# Edits to a minibinder against a DUF4371 domain-containing protein

The target was a DUF4371 domain-containing protein, possibly just one domain of it.

Target sequence: MLDLALNSDFSVFLDESGDLASVSGREEFEQAVVILLTELMRNSAIGEFDETTIKQKLKLEASRVARRHDYLSSVDGIEVSPHDSDPHKYVLRINYKSNHVFEEAISE

Starting binder sequence: PDWEVEAYAHIARHAIRRVRATALTPEQRERADELGRSLDELERELKRGMSRRDALRTLKALAEGVYDAASSSRVRFNADQLRDDLEEDLQ

Here is the predicted structure of the unmutated complex.
Amino acid sequence: MLDLALNSDFSVFLDESGDLASVSGREEFEQAVVILLTELMRNSAIGEFDETTIKQKLKLEASRVARRHDYLSSVDGIEVSPHDSDPHKYVLRINYKSNHVFEEAISE
Amino acid sequence: PDWEVEAYAHIARHAIRRVRATALTPEQRERADELGRSLDELERELKRGMSRRDALRTLKALAEGVYDAASSSRVRFNADQLRDDLEEDLQ
Repeated sequence: MLDLALNSDFSVFLDESGDLASVSGREEFEQAVVILLTELMRNSAIGEFDETTIKQKLKLEASRVARRHDYLSSVDGIEVSPHDSDPHKYVLRINYKSNHVFEEAISE
Repeated sequence: PDWEVEAYAHIARHAIRRVRATALTPEQRERADELGRSLDELERELKRGMSRRDALRTLKALAEGVYDAASSSRVRFNADQLRDDLEEDLQ
């Protein structure tokens, strides 16, 4: 399964061969979770949810993404935490059973 | 019980607290307290081995109760999203 690779502003770009850049497998799954968290952070910025509730909503929606991409059995956990130095950023962390870790900082 | 059911229960509890916090009448506050007690019972039943499917059905009913009890349109919107998510997982 392939999807278009996206920049942080959700634009597409070309790979080294001049073709539209794409993602697949784990990268596709990770990109989908990043997009989800970005949208959730924007929608929650208007203030009805506390941080704990945002974390639970993220975990639920990310598990749906994991199920859709066949990664549910490969993932130990998906966590979000406040960024150390920027109160408008969160760090997404995906822990895999293989002991691989994906981390990315995401802006509200 | 699995982590997804626990996450839904947390979100439901938050929604119930929002119903209580935005209540305009003592009756609305009591309805929120009744929903809270129902969620407490669900959490006890989960410890006793309630199935995932039964837990999701109960949480869906709680979300519907939150919608009916809420005086805030934001709380009703969030309850609808919770109910829809639960319905999708029940498919």

All structures and binding outcomes were computed, and none was measured.

## 1. Positions 10 and 88

The first variant put lysine in place of the binder's His10 and phenylalanine in place of Glu88. His10 had hydrogen-bonded to the target's Thr53 and rested against Thr52, Thr53 and Gln56, while Glu88 had formed a salt bridge with the target's Arg64.

The edits were predicted to destabilize the complex severely. No reliable bound arrangement emerged, and losing either the ring's fit or the charge pair could have been responsible.

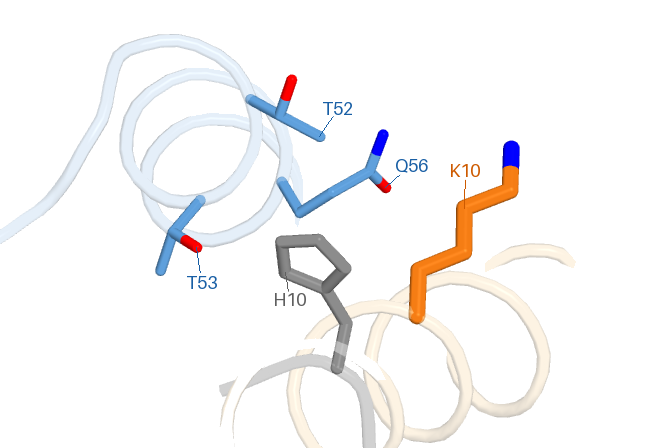
Lysine in place of His10 near the target's Thr52, Thr53 and Gln56, with the old side chain gray, the new one orange and target residues blue. In every panel, a dashed line is a polar contact in that particular model; a bond that most other predictions lack is treated as absent in the text.

## 2. Positions 3 and 14

Proline went in place of Trp3, which had lain against the target's Lys59 and Ser63. Phenylalanine replaced His14, which had touched the target's Phe49 and Thr53 and hydrogen-bonded to its Glu48 backbone.

The predicted interaction was roughly preserved, and the starting design was retained. Pro3 made no lasting contact, while Phe14 lay against the target's Phe49, Asp50 and Thr53. Either both edits mattered little or their effects canceled.

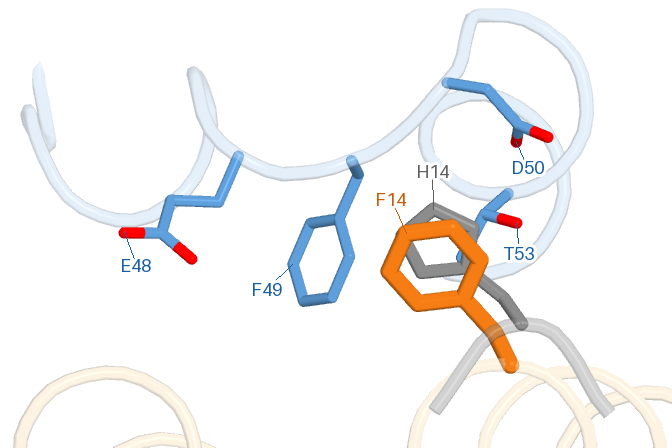
Phenylalanine in place of His14, with the target's Glu48, Phe49, Asp50 and Thr53.

## 3. Positions 10 and 89

Arginine was put in place of His10, beside the target's Thr53, and threonine in place of Asp89, which had formed a salt bridge with the target's Arg64.

The binder was predicted to bind far worse and could not be placed with confidence. As in variant 1, a long cation had replaced the histidine and an acidic partner of Arg64 was gone, so the two causes remained entangled.

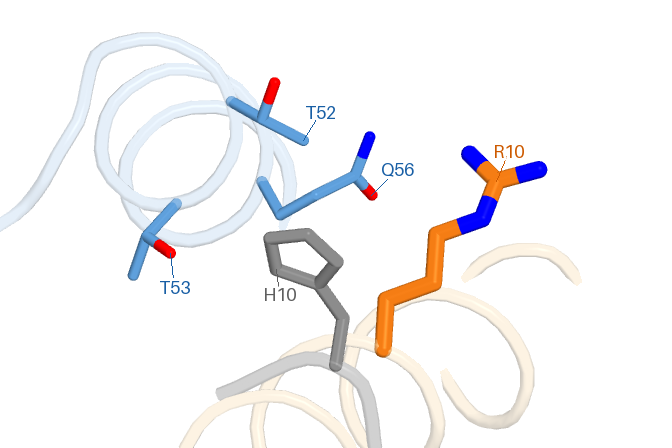
Arginine in place of His10, with the target's Thr52, Thr53 and Gln56.

## 4. Positions 8, 14 and 26

This variant had arginine in place of Tyr8, phenylalanine in place of His14 and aspartate in place of Pro26. Tyr8 had leaned on the target's Leu60 and hydrogen-bonded to Arg64, His14 had sat by the target's Phe49, and Pro26 had made no lasting contact.

Predicted binding deteriorated sharply, leaving no dependable model of the complex. Phe14 had been tolerated before, so suspicion fell on Arg8, which would cover a leucine poorly and could repel Arg64.

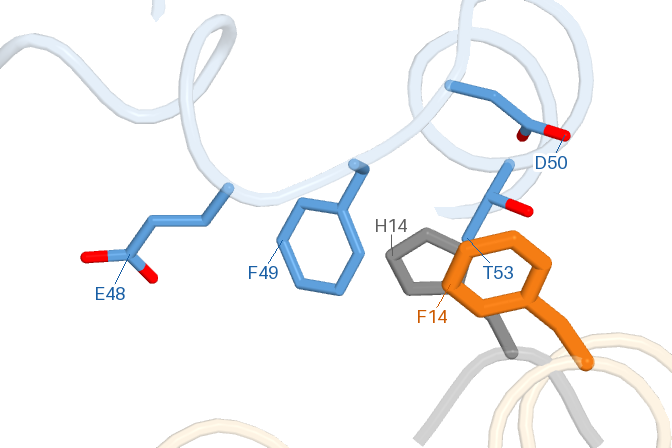
Phenylalanine in place of His14, with the target's Glu48, Phe49, Asp50 and Thr53.

## 5. Positions 14, 15 and 85

The edits were phenylalanine in place of His14, isoleucine in place of Ala15 and asparagine in place of Asp85. His14 had touched the target's Phe49, and Ala15 had no steady partner. Asp85 had paired with the target's Arg64 but lay near its like-charged Glu61.

The result was a stronger predicted binder, which became the best design so far. Phe14 and Ile15 both met the target's Phe49, and Asn85 gave up the salt bridge but hydrogen-bonded to Glu61. The binder's Gln81 also gained a hydrogen bond to the target's Lys57. Fuller burial of Phe49 and relief of repulsion were both plausible contributors.

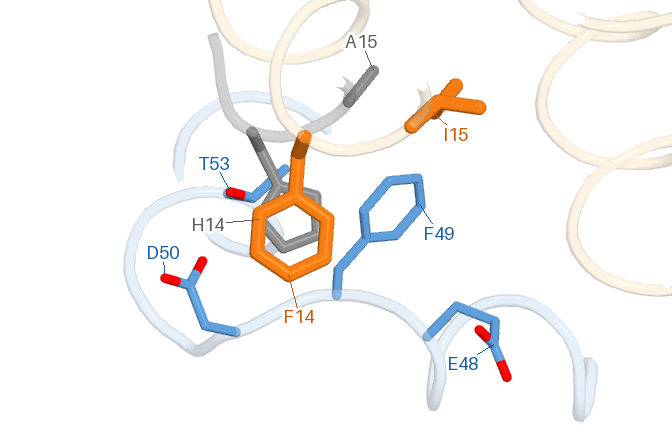
Phenylalanine in place of His14 and isoleucine in place of Ala15, with the target's Glu48, Phe49, Asp50 and Thr53.

## 6. Positions 18, 77 and 85

Histidine went in place of Arg18, threonine in place of Phe77 and arginine in place of Asn85. On the target, Arg18 had formed a salt bridge with Glu48, Phe77 had touched Asn43 and Ala45, and Asn85 had bonded to Glu61 and Arg64.

The edits reduced predicted binding and were dropped. His18 and Thr77 lost contact with the target, and Arg85 paired with Glu61 but brought positive charge close to Arg64. A site flanked by opposite charges may favor a neutral residue, although the other losses could also explain the result.

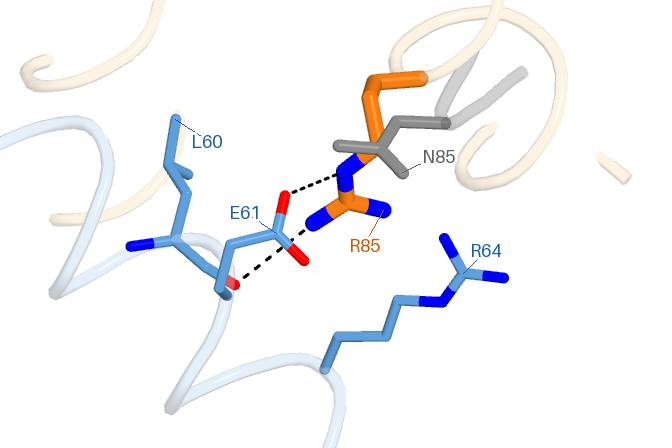
Arginine in place of Asn85, with the target's Leu60, Glu61 and Arg64.

## 7. Positions 8 and 10

Arginine was placed at Tyr8, which had covered the target's Leu60, and isoleucine at His10, which had hydrogen-bonded to the target's Thr53 and touched Gln56.

The complex was predicted to be greatly destabilized, and its geometry was uncertain. Isoleucine cannot make the histidine's hydrogen bond, but Arg8 might have been damaging enough alone.

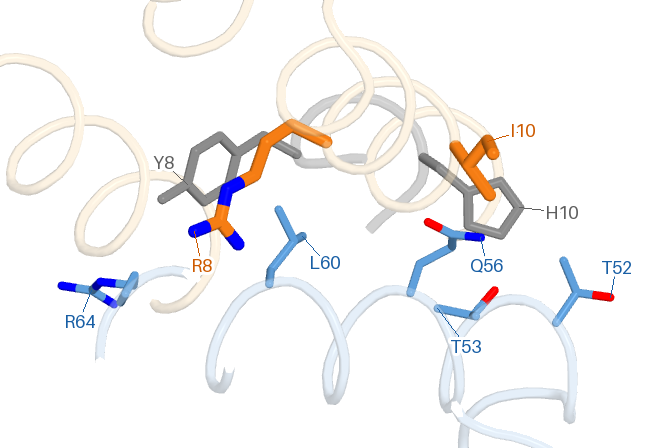
Isoleucine in place of His10 and arginine in place of Tyr8, with the target's Thr52, Thr53, Gln56, Leu60 and Arg64.

## 8. Positions 75 and 77

Threonine went in place of Val75, which had only grazed the target's Glu48, and arginine in place of Phe77, which had rested on the target's Asn43 and Ala45.

The predicted interaction was strengthened, making this the best design so far. Thr75 and the binder's Asn78 both hydrogen-bonded to Glu48, though the binder's Arg74 lost its salt bridge there. Arg77 merely brushed the target's Ser44 and Ala45. Threonine keeps valine's shape while offering the carboxylate a hydroxyl, a likely benefit that was not tested alone.

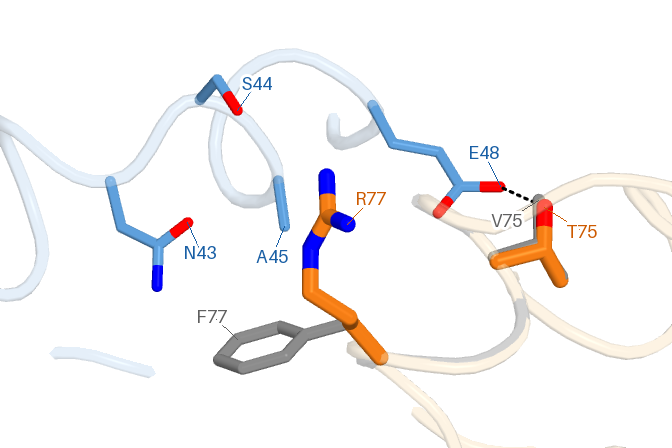
Arginine in place of Phe77 and threonine in place of Val75, with the target's Asn43, Ser44, Ala45 and Glu48.

## 9. Positions 52 and 89

Glutamine was put in place of Arg52, which had sat near the target's like-charged Arg67. Tryptophan replaced Asp89, which had formed salt bridges with the target's Arg64 and Arg67.

The binder ended up with much poorer predicted binding and no credible docking position. Any relief of repulsion was probably outweighed by trading a well-paired acid for a bulky ring.

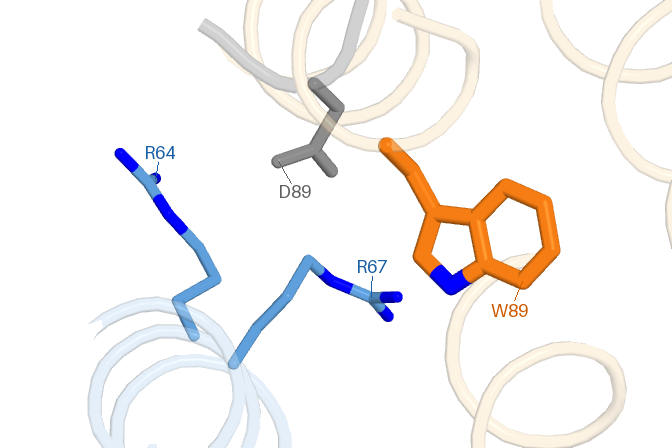
Tryptophan in place of Asp89, with the target's Arg64 and Arg67.

## 10. Positions 11 and 18

This variant had threonine in place of Ile11, which had pressed against the target's Phe49 and Lys57, and lysine in place of Arg18, the salt-bridge partner of the target's Glu48.

Relative to the best design so far, predicted binding fell steeply, and the complex could not be modeled reliably. Because lysine kept the charge, the likelier cause was the smaller, polar threonine beside Phe49.

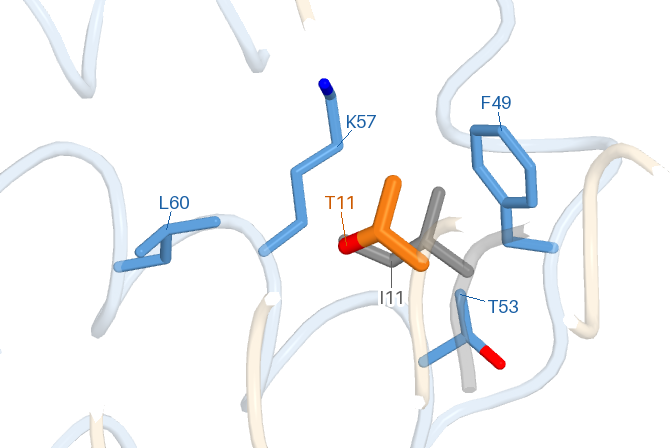
Threonine in place of Ile11, with the target's Phe49, Thr53, Lys57 and Leu60.

## 11. Positions 3 and 24

Proline went in place of Trp3, which had touched the target's Lys59, Leu60 and Ser63. Alanine replaced Leu24, a loop residue without steady target contact.

The edits yielded a stronger predicted binder and were carried forward. Neither new residue held on to the target, but the binder's Glu4 settled against Ser63 and its Ala7 against Leu60. Proline is well tolerated in a helix's first turn and may have allowed closer seating. However, it had brought no net gain in variant 2, and the contacts did not clearly explain the improvement.

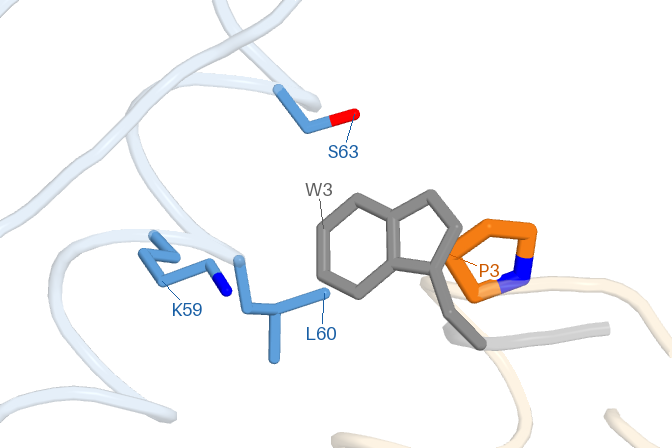
Proline in place of Trp3, with the target's Lys59, Leu60 and Ser63.

## 12. Positions 7, 8 and 75

The edits were leucine in place of Ala7, histidine in place of Tyr8 and alanine in place of Thr75. Ala7 and Tyr8 had both touched the target's Leu60. Tyr8 had also hydrogen-bonded to the target's Arg64, and Thr75 to its Glu48.

Together they greatly reduced predicted binding, and no trustworthy arrangement was found. Crowding by leucine, histidine's shorter reach and the lost threonine hydroxyl could each have contributed.

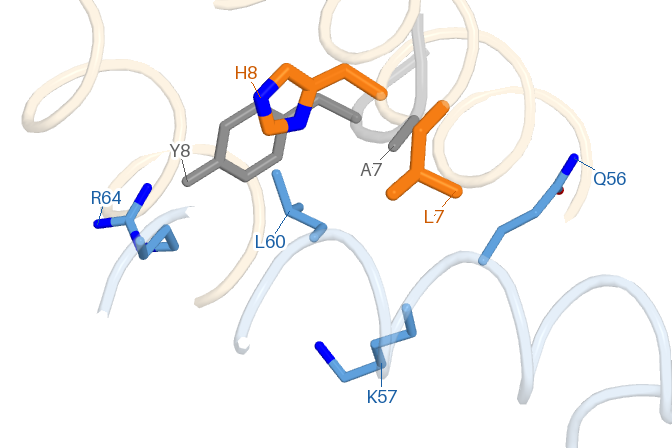
Leucine in place of Ala7 and histidine in place of Tyr8, with the target's Gln56, Lys57, Leu60 and Arg64.

## 13. Positions 14 and 52

Tyrosine was put in place of Phe14, which had lain against the target's Glu48, Phe49, Asp50 and Thr53. Glutamine replaced Arg52, near the target's Arg67.

The edits destabilized the predicted complex and were not kept. Tyr14 hydrogen-bonded to the backbone of Glu48 and Asp50, and Gln52 made no lasting contact. At the helix's other end, the binder's Glu4 lost its hold on the target's Ser63. The added hydroxyl may have shifted the helix, though Gln52 could not be excluded as the cause.

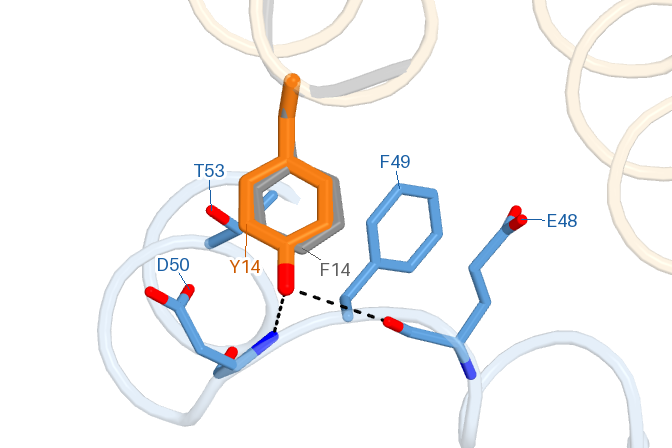
Tyrosine in place of Phe14, with the target's Glu48, Phe49, Asp50 and Thr53.

## 14. Positions 8 and 13

Arginine went in place of Tyr8, the partner of the target's Leu60 and Arg64, and glycine in place of Arg13, which had no steady partner.

The predicted interaction was badly undermined, with no convincing bound structure. Losing the tyrosine was again suspect, although glycine could also have loosened the first helix.

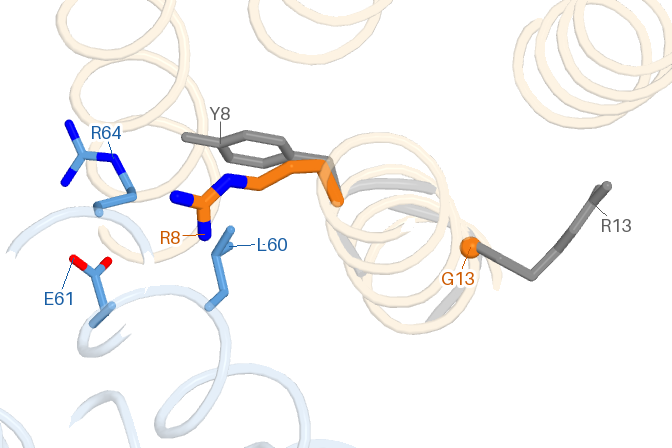
Arginine in place of Tyr8, overlaid on the earlier design's pose, with the target's Leu60, Glu61 and Arg64.

## 15. Positions 8, 10 and 71

This variant had arginine in place of Tyr8, isoleucine in place of His10 and glycine in place of Ser71. Tyr8 had engaged the target's Leu60 and Arg64, and His10 its Thr53 and Gln56. Ser71, in a loop, had made no lasting contact.

The binder was predicted to bind far worse, and its position was unresolved. This echoed variant 7, suggesting that neither the intervening gains nor a more flexible loop could make up for the two rings.

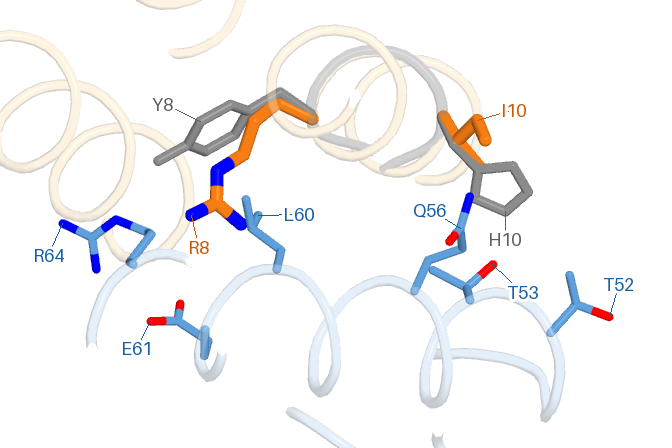
Isoleucine in place of His10 and arginine in place of Tyr8, overlaid on the earlier design's pose, with the target's Thr52, Thr53, Gln56, Leu60, Glu61 and Arg64.

## 16. Positions 8 and 44

Arginine was put in place of Tyr8, next to the target's Leu60 and Arg64, and alanine in place of Arg44, a second-helix residue without steady target contact.

Predicted binding again deteriorated sharply, with no reliable complex. Since alanine suits a helix and removed no interface contact, this was the clearest indication that arginine fitted position 8 poorly.

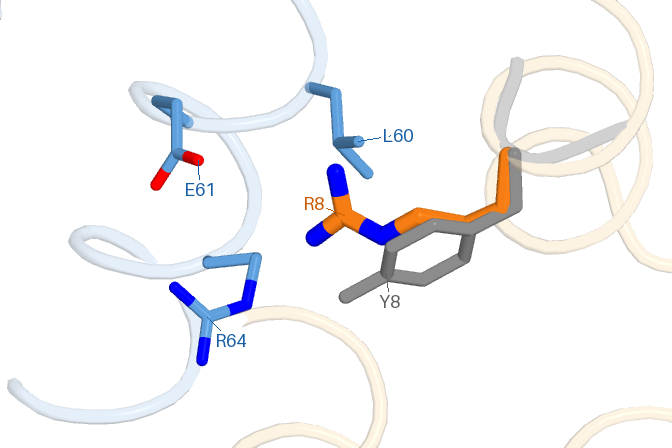
Arginine in place of Tyr8, overlaid on the earlier design's pose, with the target's Leu60, Glu61 and Arg64.

## 17. Positions 10 and 15

Glutamate went in place of His10, which had hydrogen-bonded to the target's Thr53 and touched Gln56. Valine replaced Ile15, which had rested on the target's Phe49.

The edits left a much weaker predicted binder. Glu10 touched only Gln56, Val15 scarcely reached Phe49, and the binder's Ile11 lost Phe49 too. New bonds from the binder's Arg18 and Arg77 to the target's Glu48 apparently could not offset the lost hydrogen bond and nonpolar cover.

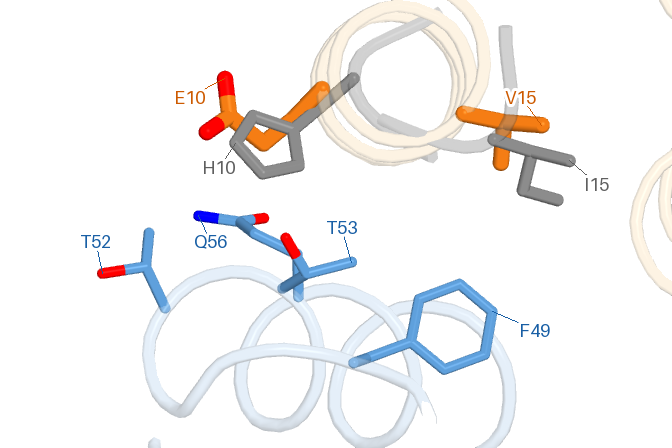
Glutamate in place of His10 and valine in place of Ile15, with the target's Phe49, Thr52, Thr53 and Gln56.

## The best design and what the predictions favor

Variant 11 was best overall, with a confidently modeled interface and far better predicted binding than the start. It carried Pro3, Phe14, Ile15, Ala24, Thr75, Arg77 and Asn85.

Final binder sequence: PDPEVEAYAHIARFIIRRVRATAATPEQRERADELGRSLDELERELKRGMSRRDALRTLKALAEGVYDAASSSRTRRNADQLRDNLEEDLQ

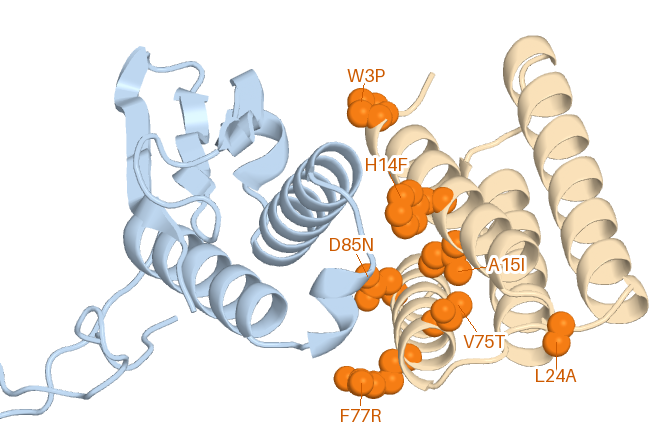
The whole final complex, with the target pale blue, the binder pale orange and side chains that differ from the start as orange spheres.

The binder's first and fourth helices carried the interface. No edit was tested alone, so the preferences at each position remained inferences.

The predictions favored nonpolar cover for the target's Phe49, from the binder's Ile11, Phe14 and Ile15, and for its Leu60, from a small Ala7 and an aromatic Tyr8. They also favored histidine at position 10, bonded to the target's Thr53. Every variant that replaced Tyr8 or His10 fared far worse, whereas Trp3 was dispensable.

Around this core, the predictions favored acids at binder positions 4, 88 and 89, facing the target's Arg67 and Arg64. They preferred neutral hydrogen-bonding groups elsewhere: Asn85 between the target's Glu61 and Arg64, Gln81 at its Lys57, and Thr75 and Asn78 at its Glu48. The changes to avoid were positive charge beside Arg64, loss of its acidic partners at positions 88 and 89, and smaller or more polar side chains against Phe49.